The target is a MaoC-like domain-containing protein from Actinomycetota, and the sequence used here may be one domain of it. Its site is made mostly of loops, with basic side chains beside a hydrophobic patch.

Target sequence: MSRRTFDSVSVGDTFGPTEVAVERETLVAYANASGDQNPIHQDEAFAKSVGLPDVIAHGMWTMGATSSVLVEWVGDPGAVLDIGTRFTKPVVVPVDGSAVTVTGVVKSADEETRSVLVDLTTVCGEDKVLGRCQARVALA

The binder is an antibody Fv that starts as: VH: QVQLVQSGAEVKKPGASVKVSCKASGYKFIYGESHWVRQAPGQGLEWMGYIRAVWLELKYNEKFKGKATMTSDTSASTAYMELSSLRSDDTAVYYCARGNDETYDFDYWGQGTTVTVSS VL: DIVMTQSPSTLSASVGDRVTITCKASQSIDKYLAWYQQKPGKAPKLLISDASKLQSGVPSRFSGSGSGTEFTLTISSLQPDDFATYFCQQTQTDYETFGQGTKLEIK

Co-folded model of the target and the binder:
């Protein structure tokens, strides 16, 4: 895999929008793999009883979907030095499924380290579901 | 309009417990962060923790683990903070505050609840 | 956790003075810093978000600046209503921390 070169990137460059689908089956699979069996992710009646419109995706699933779009852009998962966010609104997953859409913007570049700072925007419909999502990425 | 209304002042003896309520209106409580902040007499602001109902998630300042218990009732749009095993140095004003979902600072505060612990 | 240190702890000034309060973070918090004003017996009031964004209804004599680890709150011409205690807060992480406060007193 060929890591994206530092000299090929400029501040203000964008990537995406990239859609990542999520379905009820996705949530069941994630719950089994992660061990997070909180009923807000799988039990529609329970989710509604606590005031949600439907079941919701795990916050870490949303982080994983977001980082996978970044990794595809950079071409090397080892290039991601740091990624952080604050969780905000949930990804609501009705019986018909849902999706998140991820966009990235290069905010700054550091020539000494040959790294860039990338702002990541993840939305579900009109809702921004990750707050202040930012990654530092080492380029080739 | 967003409003946070806290329960009234409490006078307690050492060893007792107290539960402070914070009723929210003017926003979807389930999606909000409810924070608790302590201010001892003549002292600064001390973040105690938050509860976020949508994630069934709690975070405590380590200083208050075992002392404070935060809960919420989404059907009543109300956050609660309970202090156990009260001591005289728990005497303070306790505030609830809403975390803003864009800037993550506290844009709305309750009026404060004075808890006085005296023998 | 991120330690926020304010200076000075107490500041004496006169109506009309320009004052500056400094807040330092133990690590970079980008621009994710809030400023609050608190008067005796009242809840804190949010003045500034994200280091420099003035809240609605806050007088324009208040301004904020800074990024990374060092931040300032400036009041360009003190009014009688401005004598209060001021707090900074880092908002980068969900383990929130406040500065210890700066009491602004009339000289």
């Amino acid at each position: 895999m060929s890591r994206r070169t530092f000299d090929s990137v400029s501040v203000g460059d964008t990537f995406g929008p990239t859609e990542v689908a999520v379905e009820r089956e996705t949530l069941v699979a994630y719950a089994n793999a992660s061990g997070d069996q909180n009923p807000i992710h799988q039990d529609e009646a329970f989710a509604k009883s606590v005031g949600l419109p439907d079941v919701i995706a795990h916050g870490m699933w949303t982080m994983g979907a977001t980082s996978s779009v970044l990794v595809e852009w950079v071409g090397d998962p080892g290039a991601v030095l740091d990624i952080g966010t604050r969780f905000t609104k949930p990804v609501v997953v009705p019986v018909d499924g849902s999706a998140v859409t991820v966009t990235g913007v290069v905010k700054s570049a550091d020539e000494e380290t040959r790294s860039v700072l990338v702002d990541l925007t993840t939305v579900c419909g009109e809702d921004k579901v990750l707050g202040r999502c930012q990654a530092r990425v080492a380029l080739a | 309009q967003v409003q946070l209304v806290q329960s009234g002042a409490e006078v307690k003896k050492p060893g007792a417990s107290v539960k402070v309520s914070c009723k929210a209106s003017g926003y979807k409580f389930i999606y909000g962060e409810s924070h608790w902040v302590r201010q001892a007499p003549g002292q600064g602001l001390e973040w105690m923790g938050y509860i976020r109902a949508v994630w069934l998630e709690l975070k405590y300042n380590e200083k208050f683990k075992g002392k404070a218990t935060m809960t919420s009732d989404t059907s009543a749009s109300t956050a609660y903070m309970e202090l156990s095993s009260l001591r005289s140095d728990d005497t303070a004003v306790y505030y609830c505050a809403r975390g803003n979902d864009e800037t993550y600072d506290f844009d709305y505060w309750g009026q404060g609840t004075t808890v006085t612990v005296s023998s | 956790d991120i330690v926020m240190t304010q200076s000075p702890s107490t500041l004496s000034a006169s109506v009309g003075d320009r004052v500056t309060i400094t807040c330092k973070a133990s690590q970079s918090i980008d621009k994710y810093l809030a400023w609050y004003q608190q008067k005796p017996g009242k809840a804190p009031k949010l003045l500034i978000s994200d280091a420099s964004k003035l809240q609605s209804g806050v007088p324009s004599r208040f301004s904020g600046s800074g990024s990374g680890t060092e931040f300032t709150l400036t009041i360009s011409s003190l009014q009688p209503d401005d004598f209060a205690t001021y707090f900074c807060q880092q908002t980068q992480t969900d383990y929130e921390t406040f500065g210890q406060g700066t009491k602004l007193e009339i000289k």

Numbering runs sequentially along each chain. Binder residues are marked heavy or light, and unmarked residues are the target's. All structures and outcomes are computed, and none has been confirmed by experiment.

Trial 1 combines heavy R52K and W55N. Heavy Arg52 hydrogen-bonds to the Phe87 backbone, while heavy Trp55 rests against Phe87, Lys89 and Pro90. The pair appears to have no effect on predicted binding. Lysine keeps the hydrogen bond, asparagine only grazes Asn38 and Ile40, and heavy Glu33 loses its salt bridge to Arg86. The contacts do not explain this tolerance.

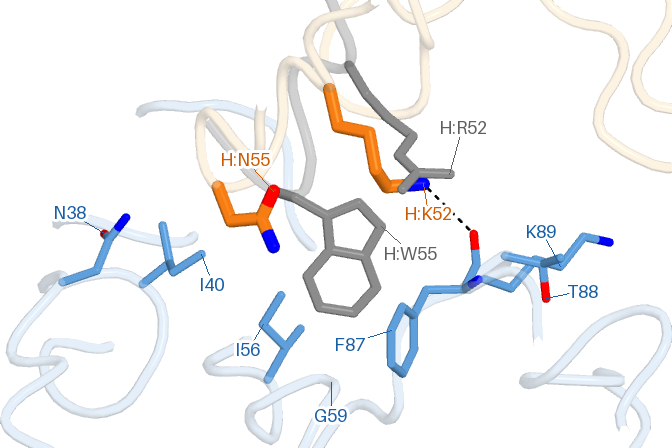
Heavy W55N and R52K, old side chains gray and new ones orange, with target residues including Asn38, Ile40 and Phe87 in blue. Dashes in these pictures mark polar contacts in a single prediction; the discussion ignores those that don't recur across predictions.

Trial 2 makes heavy G32Y, at a glycine with no stable target contact. The variant is predicted to bind more strongly and becomes the best design so far. The tyrosine brushes Lys89, and heavy Tyr104 gains a hydrogen bond to the Arg86 backbone. Replacing a flexible glycine may steady the loop.

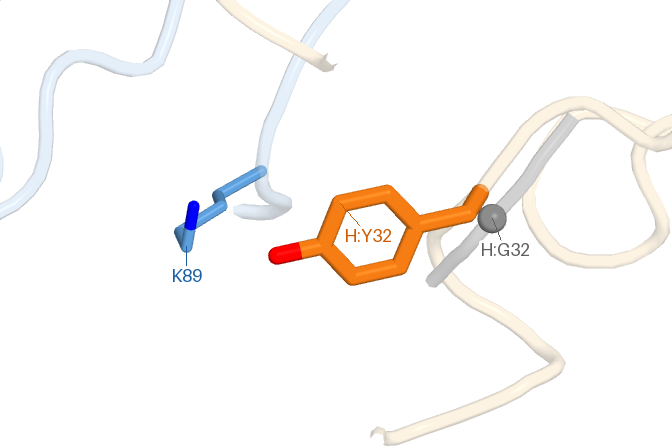
Heavy G32Y with target Lys89.

Trial 3 pairs heavy E102D with light T93R. The glutamate grazes Arg132, and the threonine's backbone hydrogen-bonds to Arg86. Under these swaps, modelled affinity hardly moves. Aspartate forms a salt bridge with Lys128, perhaps offsetting the hydrogen bonds to Arg86 lost from light position 93 and heavy Tyr104.

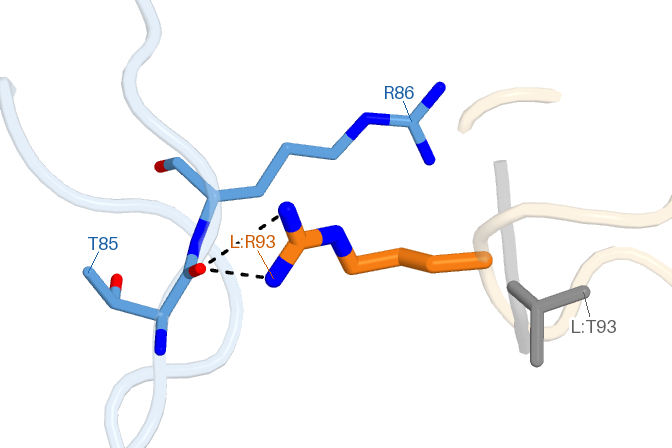
Light T93R with target Thr85 and Arg86.

Trial 4 tests heavy I30L and light T91D. The isoleucine lies against Val50 and Leu52, and the threonine hydrogen-bonds to Arg86 and Arg132. Introduce both and you get a decline in predicted binding. Aspartate gains a salt bridge to Arg132 but drops the Arg86 bond, while leucine loses Val50. These losses may outweigh the new charge pair.

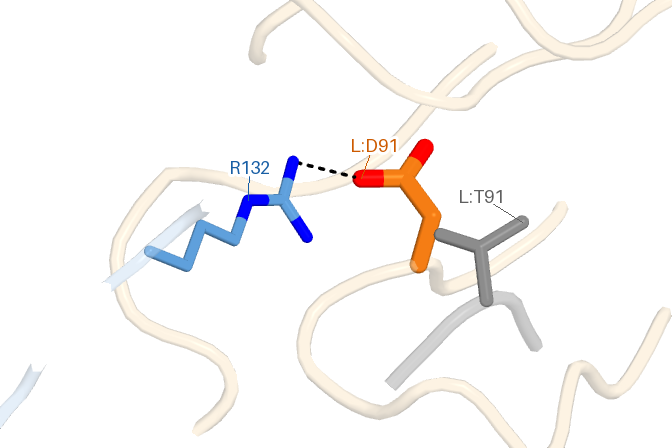
Light T91D with target Arg132.

Trial 5 brings heavy W55S and light Y32F. The tryptophan now contacts Gly59, Phe87 and Pro90 and hydrogen-bonds to the Thr88 backbone, while the tyrosine leans on Arg132. The swaps appear to leave predicted binding unchanged. Phenylalanine keeps the Arg132 contact, but serine only skims Asn38 and Ile40. New contacts elsewhere with Gly51 and Phe87 may compensate.

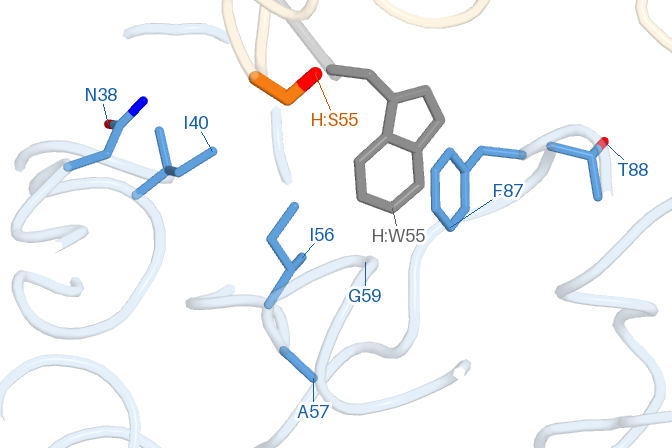
Heavy W55S with target Asn38, Ile40 and Phe87.

Trial 6 makes heavy I30V and R52T, where isoleucine meets Val50 and Leu52 and arginine bonds to the Phe87 backbone. This variant is expected to bind less strongly. Valine retains only Leu52, and threonine makes no lasting contact, so both may be too short.

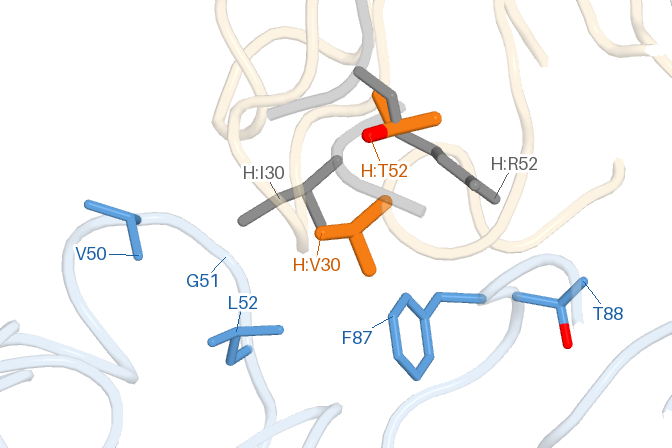
Heavy I30V and R52T with target Val50, Leu52 and Phe87.

Trial 7 tries heavy E33T and W55P, replacing the glutamate paired with Arg86 and the tryptophan against Gly59, Phe87 and Pro90. Computed affinity stays about level. The salt bridge goes, while proline and heavy Val54 settle on Ile40. Contacts with Gly51 appear again, suggesting a similarly favorable alternative fit.

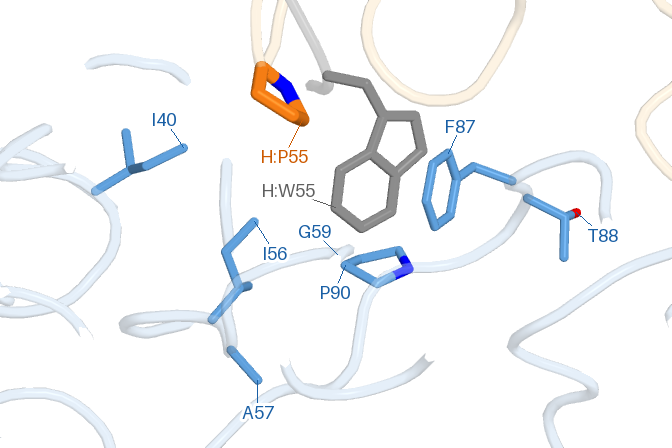
Heavy W55P with target Ile40, Phe87 and Pro90.

Trial 8 combines heavy D101A and Y104D. The original aspartate forms a salt bridge with Lys89, and the tyrosine lies against Arg86 and Arg132. The result is a decline in modelled binding. Alanine touches Thr88, and the new aspartate pairs with Arg86 as light Glu96 loses that partner. Exchanging one salt bridge for another probably cannot repay the loss of the ring and the Lys89 pairing.

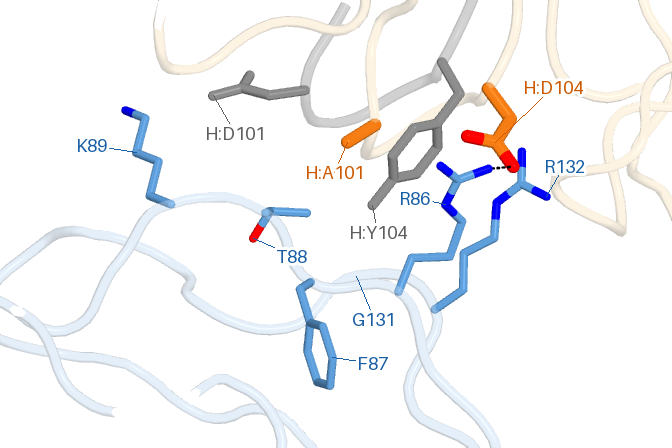
Heavy Y104D and D101A with target Arg86, Thr88, Lys89 and Arg132.

Trial 9 makes light Q92Y, at a glutamine in marginal contact with Arg86 and Arg132. The swap appears neutral for predicted binding. Tyrosine only brushes Arg132, so the position is probably peripheral.

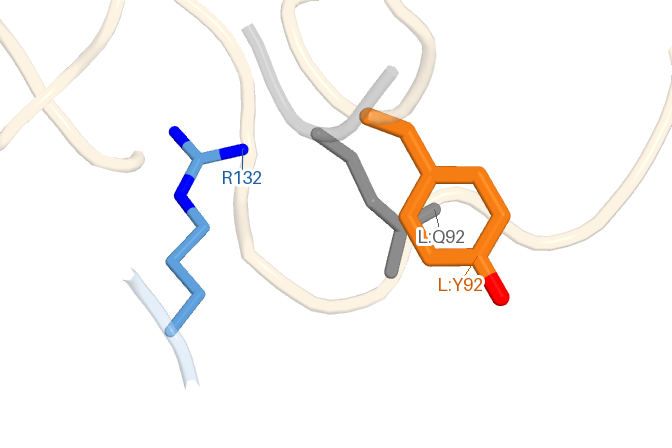
Light Q92Y with target Arg132.

Trial 10 pairs heavy L56S with light E96T. The leucine skims Asn38, and the glutamate forms a salt bridge with Arg86. The variant is predicted to bind more strongly, and both swaps join the best design so far. Serine still skims Asn38, threonine has no stable contact, and heavy Trp55 reaches Ile56. That contact also arose in trials without a gain, so the cause is unclear.

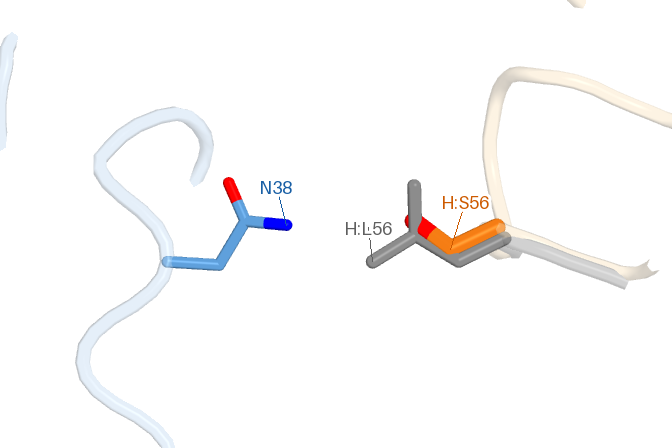
Heavy L56S with target Asn38.

Trial 11 tests heavy R52F and E102D. The arginine bonds to the Phe87 backbone, and the glutamate grazes Arg132. Under this pair, predicted affinity holds steady. Phenylalanine rests on Thr88, and aspartate lightly touches Lys128 and Arg132. Packing may substitute for the lost hydrogen bond.

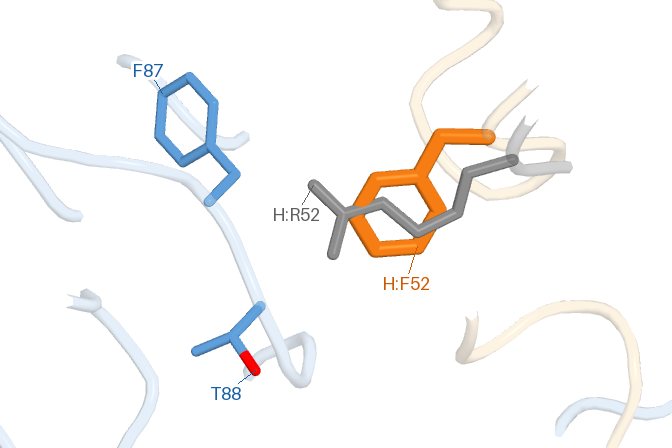
Heavy R52F with target Phe87 and Thr88.

Trial 12 makes heavy I30L and Y31M. The isoleucine contacts Val50 and Leu52, and the tyrosine contacts Leu52 and Pro90. Introduce them and you get weaker computed binding. Both replacements keep those partners, but heavy Val54 loses Pro90 and heavy Tyr104 loses Thr88. Hydrogen bonds are gained elsewhere, so poorer shape matching is a plausible cause.

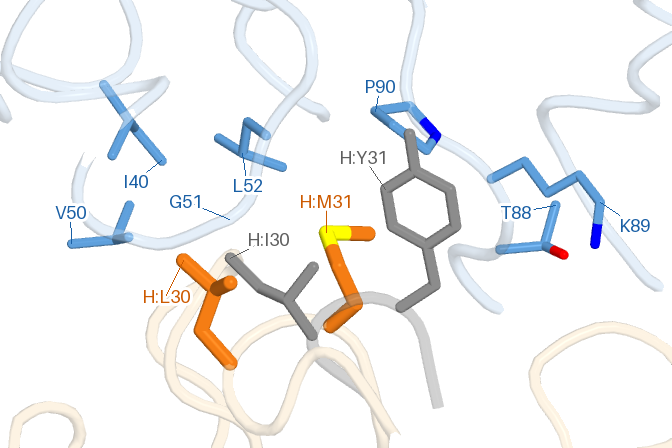
Heavy Y31M and I30L with target Val50, Leu52 and Pro90.

Trial 13 brings heavy Y104F and light D94E. The tyrosine sits against Arg86, Thr88 and Arg132, while the aspartate just reaches Arg86. The pair appears to improve predicted binding and is carried forward. Both new residues keep the same contacts, and light Thr91 loses its bond to Arg86. The ring's hydroxyl seems dispensable, but the contacts leave the gain unexplained.

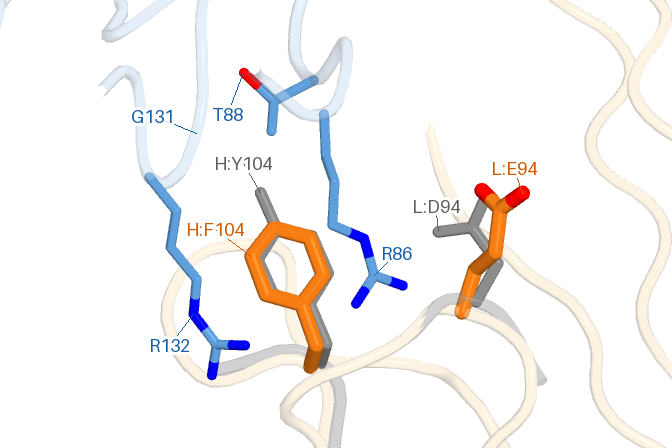
Heavy Y104F and light D94E with target Arg86, Thr88 and Arg132.

Trial 14 combines heavy Y32E and W55Q. The tyrosine now hydrogen-bonds to Lys89, and the tryptophan contacts Ile56, Gly59, Phe87, Pro90 and the Thr88 backbone. This variant is expected to bind far less strongly. Glutamate hardly reaches Lys89 despite its opposite charge, and glutamine makes only glancing contacts. Since earlier designs tolerated losing the tryptophan, the tyrosine or the combined loss may be responsible.

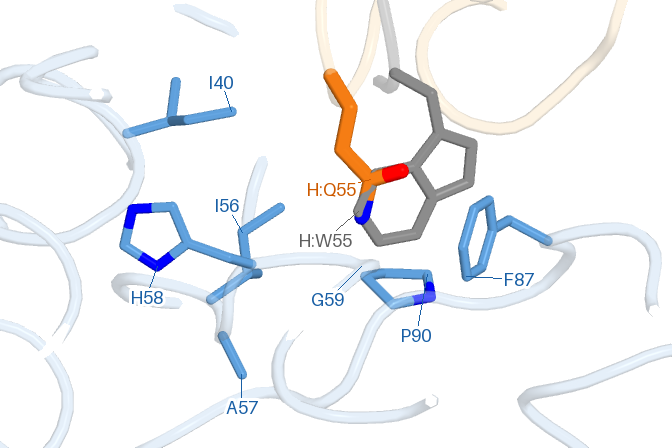
Heavy W55Q with target Ile40, Ile56, Gly59 and Phe87.

Trial 15 tries heavy E102K and F104P. The glutamate brushes Lys128 and Arg132, and the phenylalanine lies on Arg86, Thr88 and Arg132. Modelled affinity moves sharply downward. Proline keeps only Arg86, lysine grazes Arg86 and Arg132, and heavy Arg52 ends up near Arg86. Lost packing and repulsion between positive charges probably both contribute.

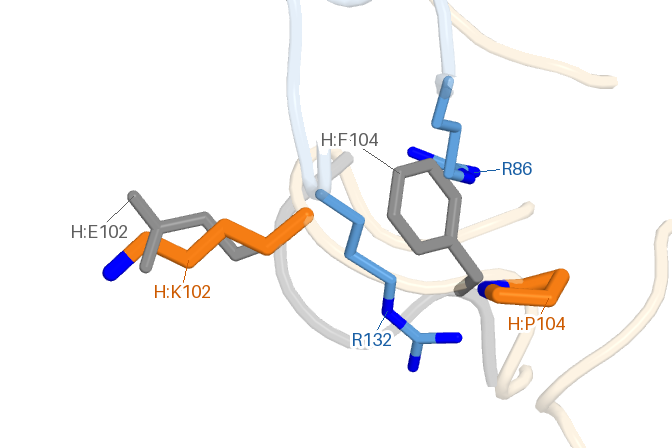
Heavy F104P and E102K with target Arg86 and Arg132, the old binder overlaid on the new pose.

Trial 16 makes heavy E33N and W55Y. The glutamate pairs with Arg86, and the tryptophan spans Ile56, Gly59, Phe87 and Pro90. What you get is a decline in predicted binding. Asparagine has no lasting contact, and tyrosine keeps only Phe87. Unlike in trial 7, no new Gly51 or Ile40 contacts appear, which may explain the difference.

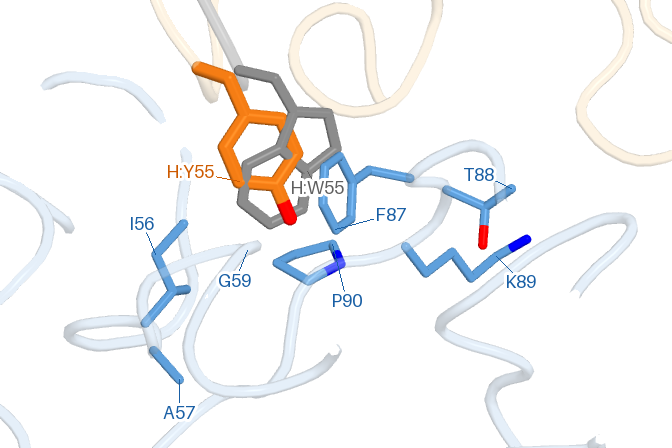
Heavy W55Y with target Ile56, Gly59, Phe87 and Pro90.

Trial 17 pairs heavy R52F with light K53S. The arginine bonds to the Phe87 backbone, and the lysine has no stable partner. The swaps appear to make no difference to predicted binding. Serine also lacks a partner, and phenylalanine again rests on Thr88, apparently an even trade.

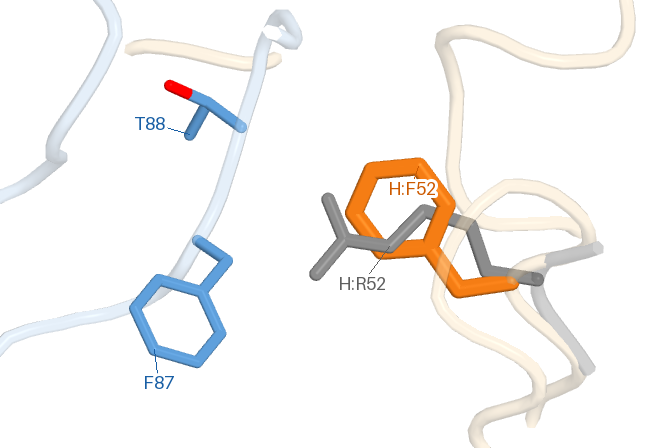
Heavy R52F with target Phe87 and Thr88.

The best design overall comes from trial 13 and carries heavy G32Y, L56S and Y104F with light D94E and E96T. It is predicted to bind far better than the start, with a confidently modelled interface.

Final sequence: VH: QVQLVQSGAEVKKPGASVKVSCKASGYKFIYYESHWVRQAPGQGLEWMGYIRAVWSELKYNEKFKGKATMTSDTSASTAYMELSSLRSDDTAVYYCARGNDETFDFDYWGQGTTVTVSS VL: DIVMTQSPSTLSASVGDRVTITCKASQSIDKYLAWYQQKPGKAPKLLISDASKLQSGVPSRFSGSGSGTEFTLTISSLQPDDFATYFCQQTQTEYTTFGQGTKLEIK

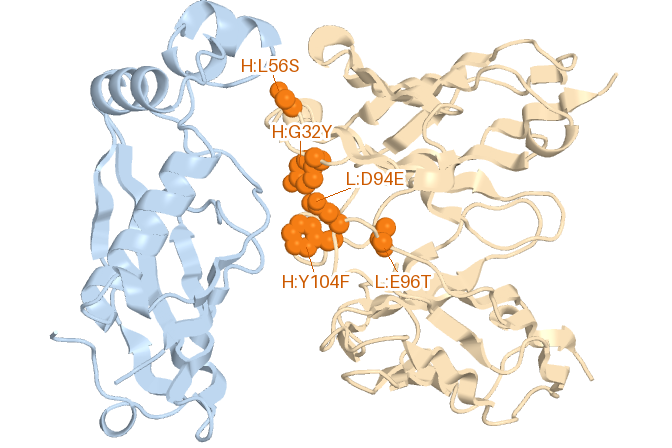
The final complex, with the target pale blue, the binder pale orange and the side chains that differ from the start as orange spheres.

Against this target, the predictions favor aromatic rings beside the basic residues: tyrosine at heavy position 32 by Lys89, the only gain traced to a single swap, and phenylalanine at heavy position 104 against Arg86, Thr88 and Arg132. They also favor keeping heavy Ile30 and heavy Tyr31 on the patch formed by Val50, Leu52 and Pro90, though that evidence comes from paired swaps. Heavy Trp55 packs broadly and is the safest choice, even if smaller residues were sometimes tolerated. Heavy position 52 accepts arginine, lysine or phenylalanine.

Polar support comes from heavy Glu33 at Arg86, heavy Asp101 at Lys89, and light Asp50, light Thr91 and the heavy Thr103 backbone at Arg132. Designs that introduce salt bridges show no predicted gain, and the one from light Glu96 is expendable. The predictions argue against removing the rings at heavy positions 31, 32 and 104, reshaping heavy Ile30, or placing a positive charge at heavy position 102 beside the target's arginines.